Researcher: The target is a bacterial spermatogenesis-associated protein 20-like TRX domain-containing protein, possibly just one domain of it. What is the site like?

Modeller: It spans helices and loops near the N-terminus and is rich in acidic side chains. The structures and outcomes we discuss are computed predictions, unverified by measurement.

Researcher: The target sequence is: MKIPNQLADSRSPYLLQHADNPVDWKTWSEPAFDEARDLDVPIFLSIGYSTCHWCHVMAHESFENEKIAAEMNDRFVNIKVDLEERPDVDRIYMAYVQSLTGSGGWPMSVWLTPDRKPFYGGTYFPLTTVAGG

The starting antibody Fv is: VH: EVQLQESGPSLVKPSQTLSLTCSVTGDSITNGAWSWIRKFPGNKLEYMGYISYSGTTYYHPSLKSRISITRDTSKNQHYLQLSSVTTEDTATYYCANHSLEYWGEGTLVTVSA VL: DIVLTQSPATLSVTPGDSVSLSCRASQSVIHDLHWYQQKSHESPRLLIKYAKYLESGIPSRFSGSGSGTDFTLSINSVETEDFGMYFCQQSRSRPLTFGGGTKLEIK

This is the structural model for those sequences.
Amino acid sequence: MKIPNQLADSRSPYLLQHADNPVDWKTWSEPAFDEARDLDVPIFLSIGYSTCHWCHVMAHESFENEKIAAEMNDRFVNIKVDLEERPDVDRIYMAYVQSLTGSGGWPMSVWLTPDRKPFYGGTYFPLTTVAGG
Amino acid sequence: EVQLQESGPSLVKPSQTLSLTCSVTGDSITNGAWSWIRKFPGNKLEYMGYISYSGTTYYHPSLKSRISITRDTSKNQHYLQLSSVTTEDTATYYCANHSLEYWGEGTLVTVSA
Amino acid sequence: DIVLTQSPATLSVTPGDSVSLSCRASQSVIHDLHWYQQKSHESPRLLIKYAKYLESGIPSRFSGSGSGTDFTLSINSVETEDFGMYFCQQSRSRPLTFGGGTKLEIK
Repeated sequence: MKIPNQLADSRSPYLLQHADNPVDWKTWSEPAFDEARDLDVPIFLSIGYSTCHWCHVMAHESFENEKIAAEMNDRFVNIKVDLEERPDVDRIYMAYVQSLTGSGGWPMSVWLTPDRKPFYGGTYFPLTTVAGG
Repeated sequence: EVQLQESGPSLVKPSQTLSLTCSVTGDSITNGAWSWIRKFPGNKLEYMGYISYSGTTYYHPSLKSRISITRDTSKNQHYLQLSSVTTEDTATYYCANHSLEYWGEGTLVTVSA
Repeated sequence: DIVLTQSPATLSVTPGDSVSLSCRASQSVIHDLHWYQQKSHESPRLLIKYAKYLESGIPSRFSGSGSGTDFTLSINSVETEDFGMYFCQQSRSRPLTFGGGTKLEIK
């Protein structure tokens, strides 16, 4: 387990709140995409913002849980995005989630190929469901 | 631009506590995590530990019984204390950010009777 | 702890030579390997992060390669300001560890 994770040097208040999560969060960056390609694993993309109530609920339920984090770290390259820093990234994947689920909002969870193509996702999404199956 | 500067005594006697200050300018220490590293004679570097934005600490296992990293956010400073020092703690001490991208100038601390 | 073994311990060259410095990890660090330069009386300077990404302001004669356990820092046409110590550092596993260094010195 790598605490603090890569978010510890972020200037985003939202990302900093997650620097001590047991999830090994990375920023939206070429080294993160390289890792996903080399390990041949999906990217788990989590998007939110600092005053998002349900983003904090999801963090408490999932991202702060050692067992869930261990599964996420084993199965995915985990990337967290602050929509206020990257509204372009938010817009792309919100369009996907809206087309898939019929609704949008935050927190947003999207699974990507190493080439950043979405293949699963939703808004509020308990990760015990994904980890279990 | 983030800048870091170490300060403290350059000479400490064995069995005493080594105490150093890292002063940070250009950013708030609540906007990241901050690390201490030391370089021994002979060019060996050792990561000592960090303090996060929330005050959570991590310490190298070999130092855990002797090390304390703390902070004062109103002064934008973080601190290293290393207790029960011996001559083997003689080193240049650096503070840095978590990713070890920004380093202070370093301060040589000699432990000698 | 992940042990990083750097070789050679000392490399003596003439300015203009091209050189390669090796770092081997005791277990895979994937891409989480970084290179630092430290000249006498200076702080370490980050050159390369994540095996191959050159830091801003670092001359293009520096490059990095490798993944897993075997990594190389290359300097194409060494300049006089390049002499000093070079360290690798891994960030994959706690504790964070450094290699023992390679001293690049004038022949």

H: and L: mark its heavy and light chains, each numbered sequentially; target residues have no prefix. What happens to affinity with H:Y53K?

Modeller: Predicted affinity falls sharply. The CDR-H2 tyrosine packs against L16 and Q17 and hydrogen-bonds to their backbone. Lysine may replace those contacts poorly, but it yields no reliable pose to inspect. Tyrosine stays.

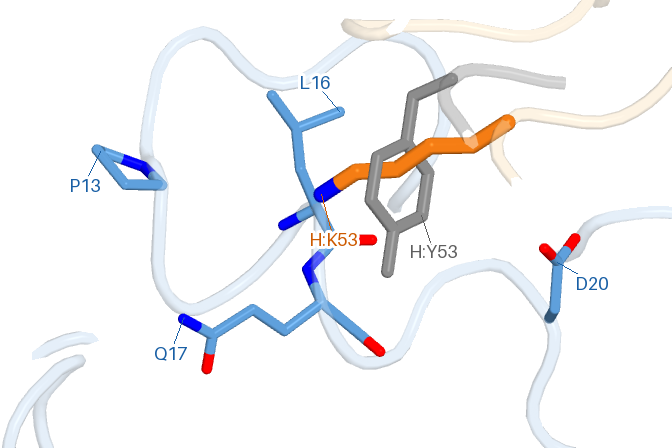
H:Y53K beside P13, L16, Q17 and D20, with the old side chain gray, the new one orange and target residues blue. The close-ups each come from a single predicted structure, whose polar contacts are dashed; only those that persist from model to model count as bonds in the text.

Researcher: Predict the consequence of L:S91A for target engagement.

Modeller: Probably no change. This CDR-L3 serine has no consistent contact, and alanine only grazes K2, so the hydroxyl seems to matter little. Serine stays.

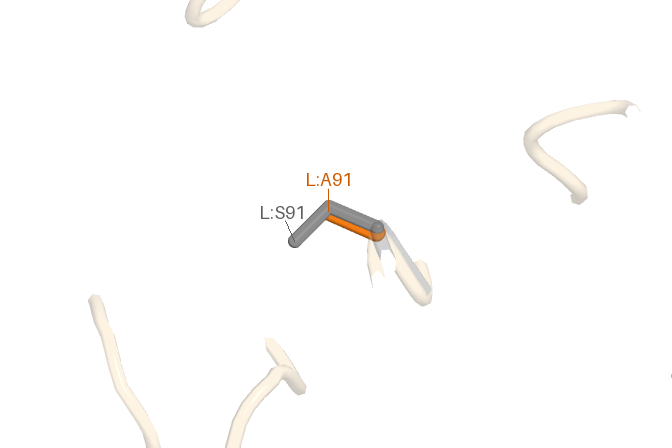
L:S91A, with no target residue close enough to draw.

Researcher: Is L:I30L with L:H31R a gain, a loss or neutral?

Modeller: A predicted gain, and it becomes the working design. In CDR-L1, isoleucine packs against L39, whereas leucine reaches E35 too. Histidine's hydrogen bond to D38 becomes an arginine salt bridge, with added packing on D34, although L:R94 loses its hydrogen bond to the M1 backbone. A long cation plausibly suits this acidic helix, but neither mutation can take sole credit.

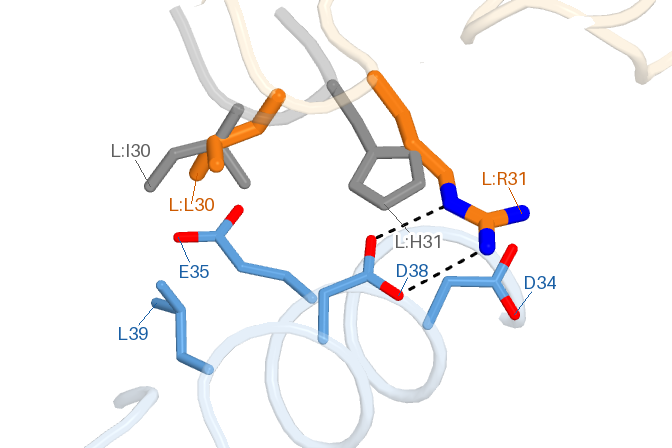
L:I30L and L:H31R beside D34, E35, D38 and L39.

Researcher: What does L:Y50V do to affinity?

Modeller: Modelled affinity drops steeply, with no dependable pose. This CDR-L2 tyrosine hydrogen-bonds to Q6 and rests against P31. Valine is short and has no hydroxyl, so presumably cannot span the two. Tyrosine stays.

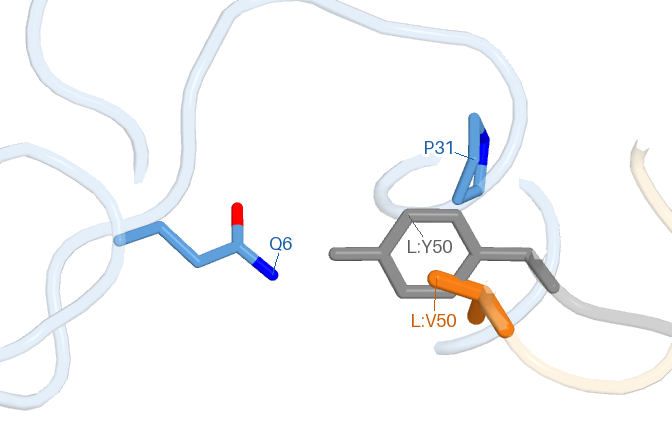
L:Y50V beside Q6 and P31.

Researcher: How does engagement respond to H:Y102E with L:Y53F?

Modeller: It is predicted to weaken, so neither is kept. In CDR-H3, tyrosine brushes R11, while glutamate finds no lasting partner. In CDR-L2, phenylalanine preserves the packing on E30 and P31 but loses the hydrogen bond to D34. That bond may matter, though this step cannot separate the two mutations.

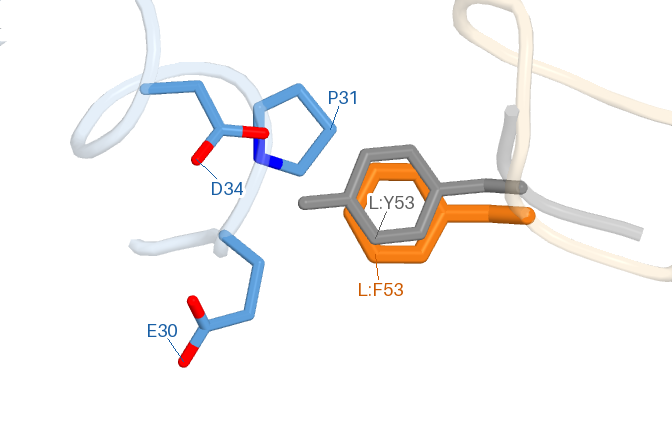
L:Y53F beside E30, P31 and D34.

Researcher: How would you label H:G32E?

Modeller: A large predicted loss, without a trustworthy pose. The CDR-H1 glycine lightly touches A8 and L16. Glutamate would put a negative charge by these nonpolar residues and near D9, which may be the trouble. Glycine stays.

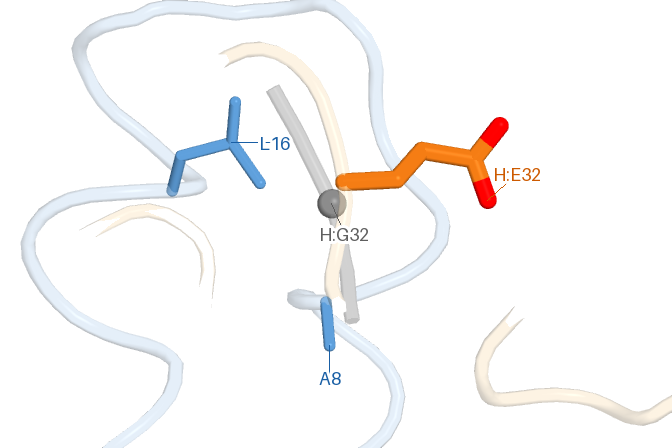
H:G32E beside A8 and L16.

Researcher: What happens to affinity with L:Y53M?

Modeller: Predicted affinity falls sharply, and the pose becomes uncertain. Methionine offers neither the flat ring that lies on E30 and P31 nor the hydroxyl for D34. Since phenylalanine preserves that packing, the ring probably matters. Tyrosine stays.

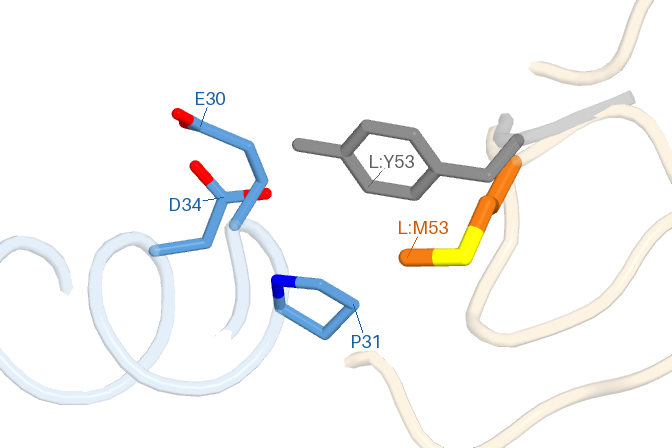
L:Y53M laid onto the earlier design's pose, beside E30, P31 and D34.

Researcher: Predict engagement for L:L30M with L:R92H.

Modeller: Probably much weaker, with no convincing pose, so both are dropped. Leucine packs on E35 and L39. The CDR-L3 arginine forms a salt bridge with E35, despite lying near the positive K2 and K26. Shorter, mostly neutral histidine would likely lose that bridge, but the more flexible methionine could also contribute.

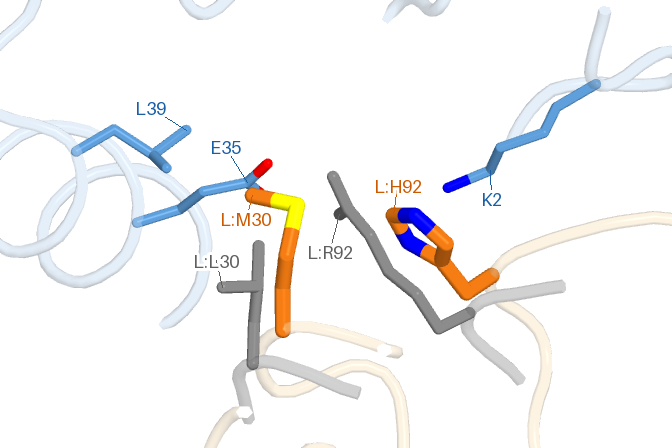
L:L30M and L:R92H beside K2, E35 and L39.

Researcher: Gain, loss or neutral for H:A33V?

Modeller: A predicted loss. The CDR-H1 alanine just grazes P4 and A8, while valine packs against both. Meanwhile, packing on D34 passes from L:R31 to L:Y53. The contacts don't clearly explain the loss, though the branched side chain may nudge the binder's position. Alanine stays.

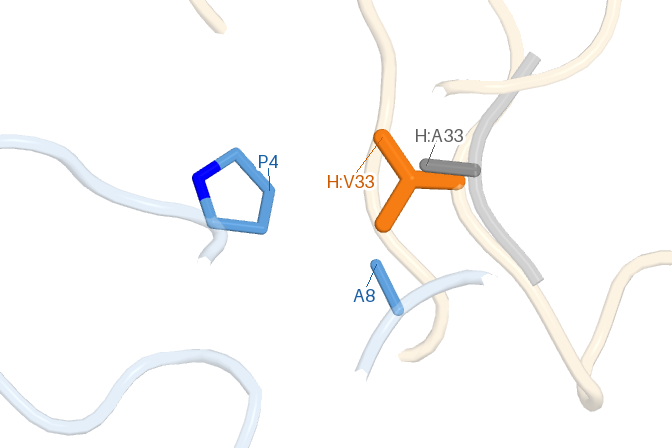
H:A33V beside P4 and A8.

Researcher: What does L:R31Q do to affinity?

Modeller: Computed affinity falls a long way. Glutamine packs on E35 but gives up arginine's D34 packing and D38 salt bridge. This single mutation suggests that charge and reach matter here, beyond polarity alone. Arginine stays.

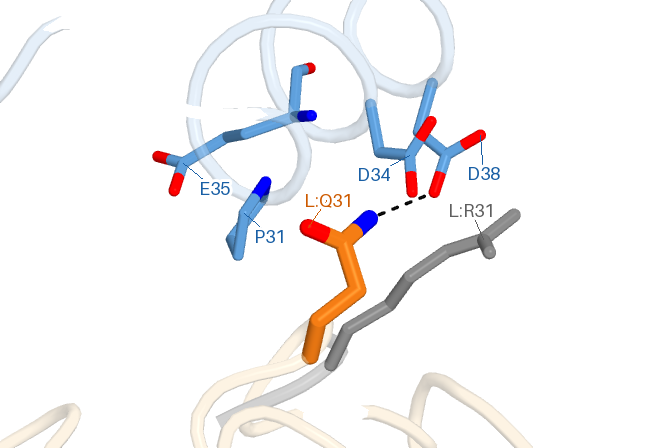
L:R31Q beside P31, D34, E35 and D38.

Researcher: And engagement with H:G32L?

Modeller: Probably unchanged, so glycine stays. Its faint contacts with A8 and L16 give way to leucine packing on D9. Possibly offsetting that, H:Y50 and L:R94 lose hydrogen bonds to the I3 backbone, and L:R31 loses its D34 packing. Since leucine is tolerated, glutamate's problem is more likely charge than size.

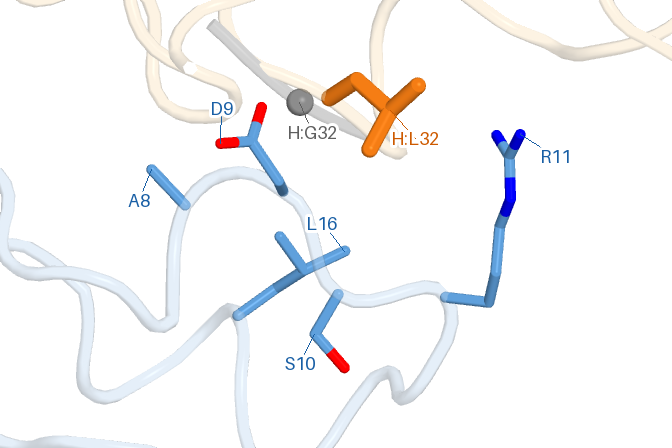
H:G32L beside A8, D9, S10, R11 and L16.

Researcher: Which label fits H:Y50L?

Modeller: A predicted gain, and it joins the working design. The CDR-H2 tyrosine packs on P4 and hydrogen-bonds to the I3 backbone; leucine keeps only the packing. H:H98 in CDR-H3 gains a hydrogen bond to D9 while losing its own P4 contact. A smaller hydrophobe may let that neighboring loop settle better.

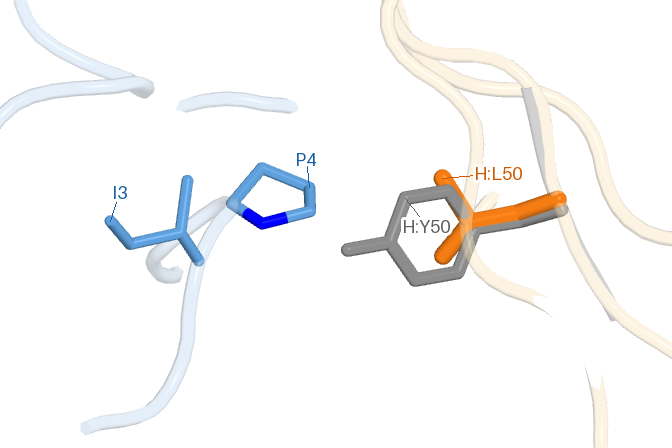
H:Y50L beside I3 and P4.

Researcher: What happens to affinity with H:Y53R?

Modeller: Predicted affinity rises, and the working design takes arginine. It retains tyrosine's packing and backbone hydrogen bond at L16, but neither at Q17. H:S52 gains P4 packing and H:S54 a backbone hydrogen bond to D20, while the H:A33 backbone bond to A8 and the L:K52 salt bridge to D34 disappear. Given lysine's result, charge alone is an unlikely explanation. Arginine's flat, hydrogen-bonding tip may fit better, although lysine appears in an earlier background.

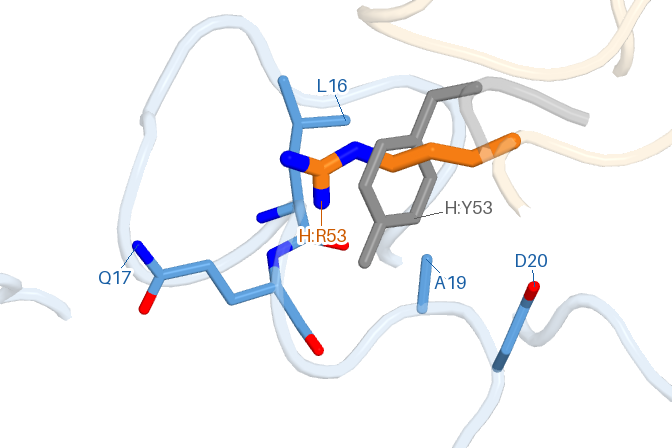
H:Y53R beside L16, Q17, A19 and D20.

Researcher: Predict the consequence of L:R92K for engagement.

Modeller: Probably weaker engagement. Lysine keeps the charge but loses the E35 salt bridge and holds no other stable contact, even as L:K52 regains its bridge to D34. Arginine's reach and forked tip seem important, so it stays.

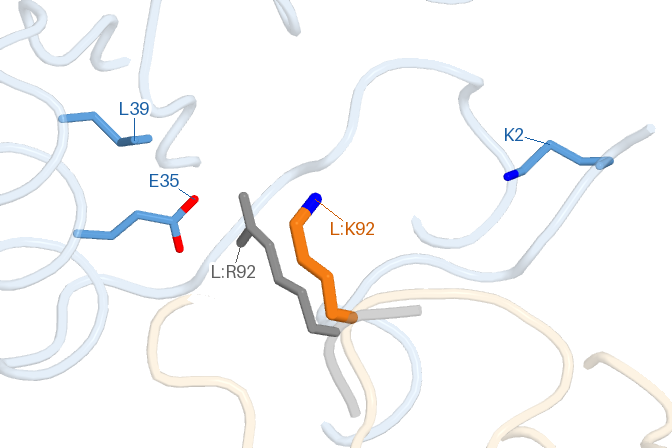
L:R92K beside K2, E35 and L39.

Researcher: Gain, loss or neutral for H:S54Y with L:R31Y?

Modeller: A large predicted loss, with no reliable pose, so neither is kept. The CDR-H2 serine hydrogen-bonds to D20 through both side chain and backbone, and a bulky ring could disrupt that. Tyrosine also cannot replace arginine's salt bridge to D38. Either mutation, or both, could be responsible.

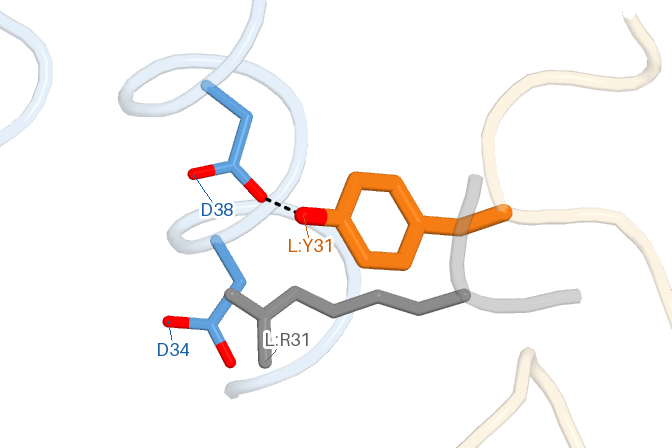
L:R31Y beside D34 and D38.

Researcher: Which design is best overall?

Modeller: The one carrying H:Y50L, H:Y53R, L:I30L and L:H31R. It has a confidently modelled interface and is predicted to bind far better than the start: VH: EVQLQESGPSLVKPSQTLSLTCSVTGDSITNGAWSWIRKFPGNKLEYMGLISRSGTTYYHPSLKSRISITRDTSKNQHYLQLSSVTTEDTATYYCANHSLEYWGEGTLVTVSA VL: DIVLTQSPATLSVTPGDSVSLSCRASQSVLRDLHWYQQKSHESPRLLIKYAKYLESGIPSRFSGSGSGTDFTLSINSVETEDFGMYFCQQSRSRPLTFGGGTKLEIK

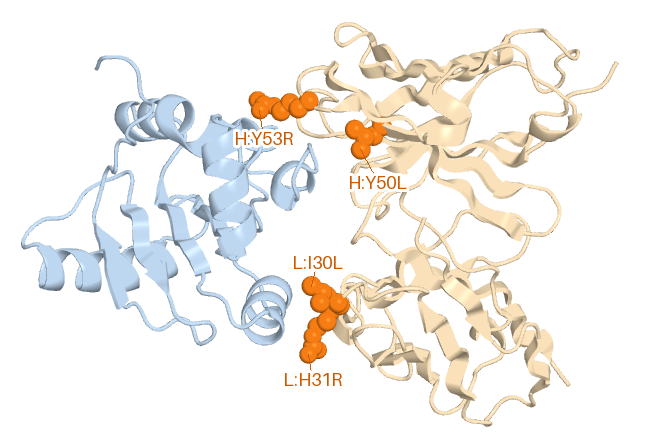
The final complex, with the target pale blue, the binder pale orange and side chains that differ from the start as orange spheres.

Researcher: What does this target want from a binder?

Modeller: Along the acidic helix, the predictions favor arginines at L:31 and L:92, pairing with D38 and E35, alongside leucine at L:30 against L39. They favor tyrosines at L:50 and L:53, covering P31 and hydrogen-bonding to Q6 and D34.

On the heavy chain, they favor leucine at H:50 against P4 and arginine at H:53 against L16. H:S52 and H:S54 hold D20, while H:H98 and H:S99 hold D9, though none is varied alone.

They argue against glutamate at H:32, valine at H:33, replacing those light-chain rings with aliphatic side chains, neutralizing L:R31, and treating lysine as interchangeable with arginine.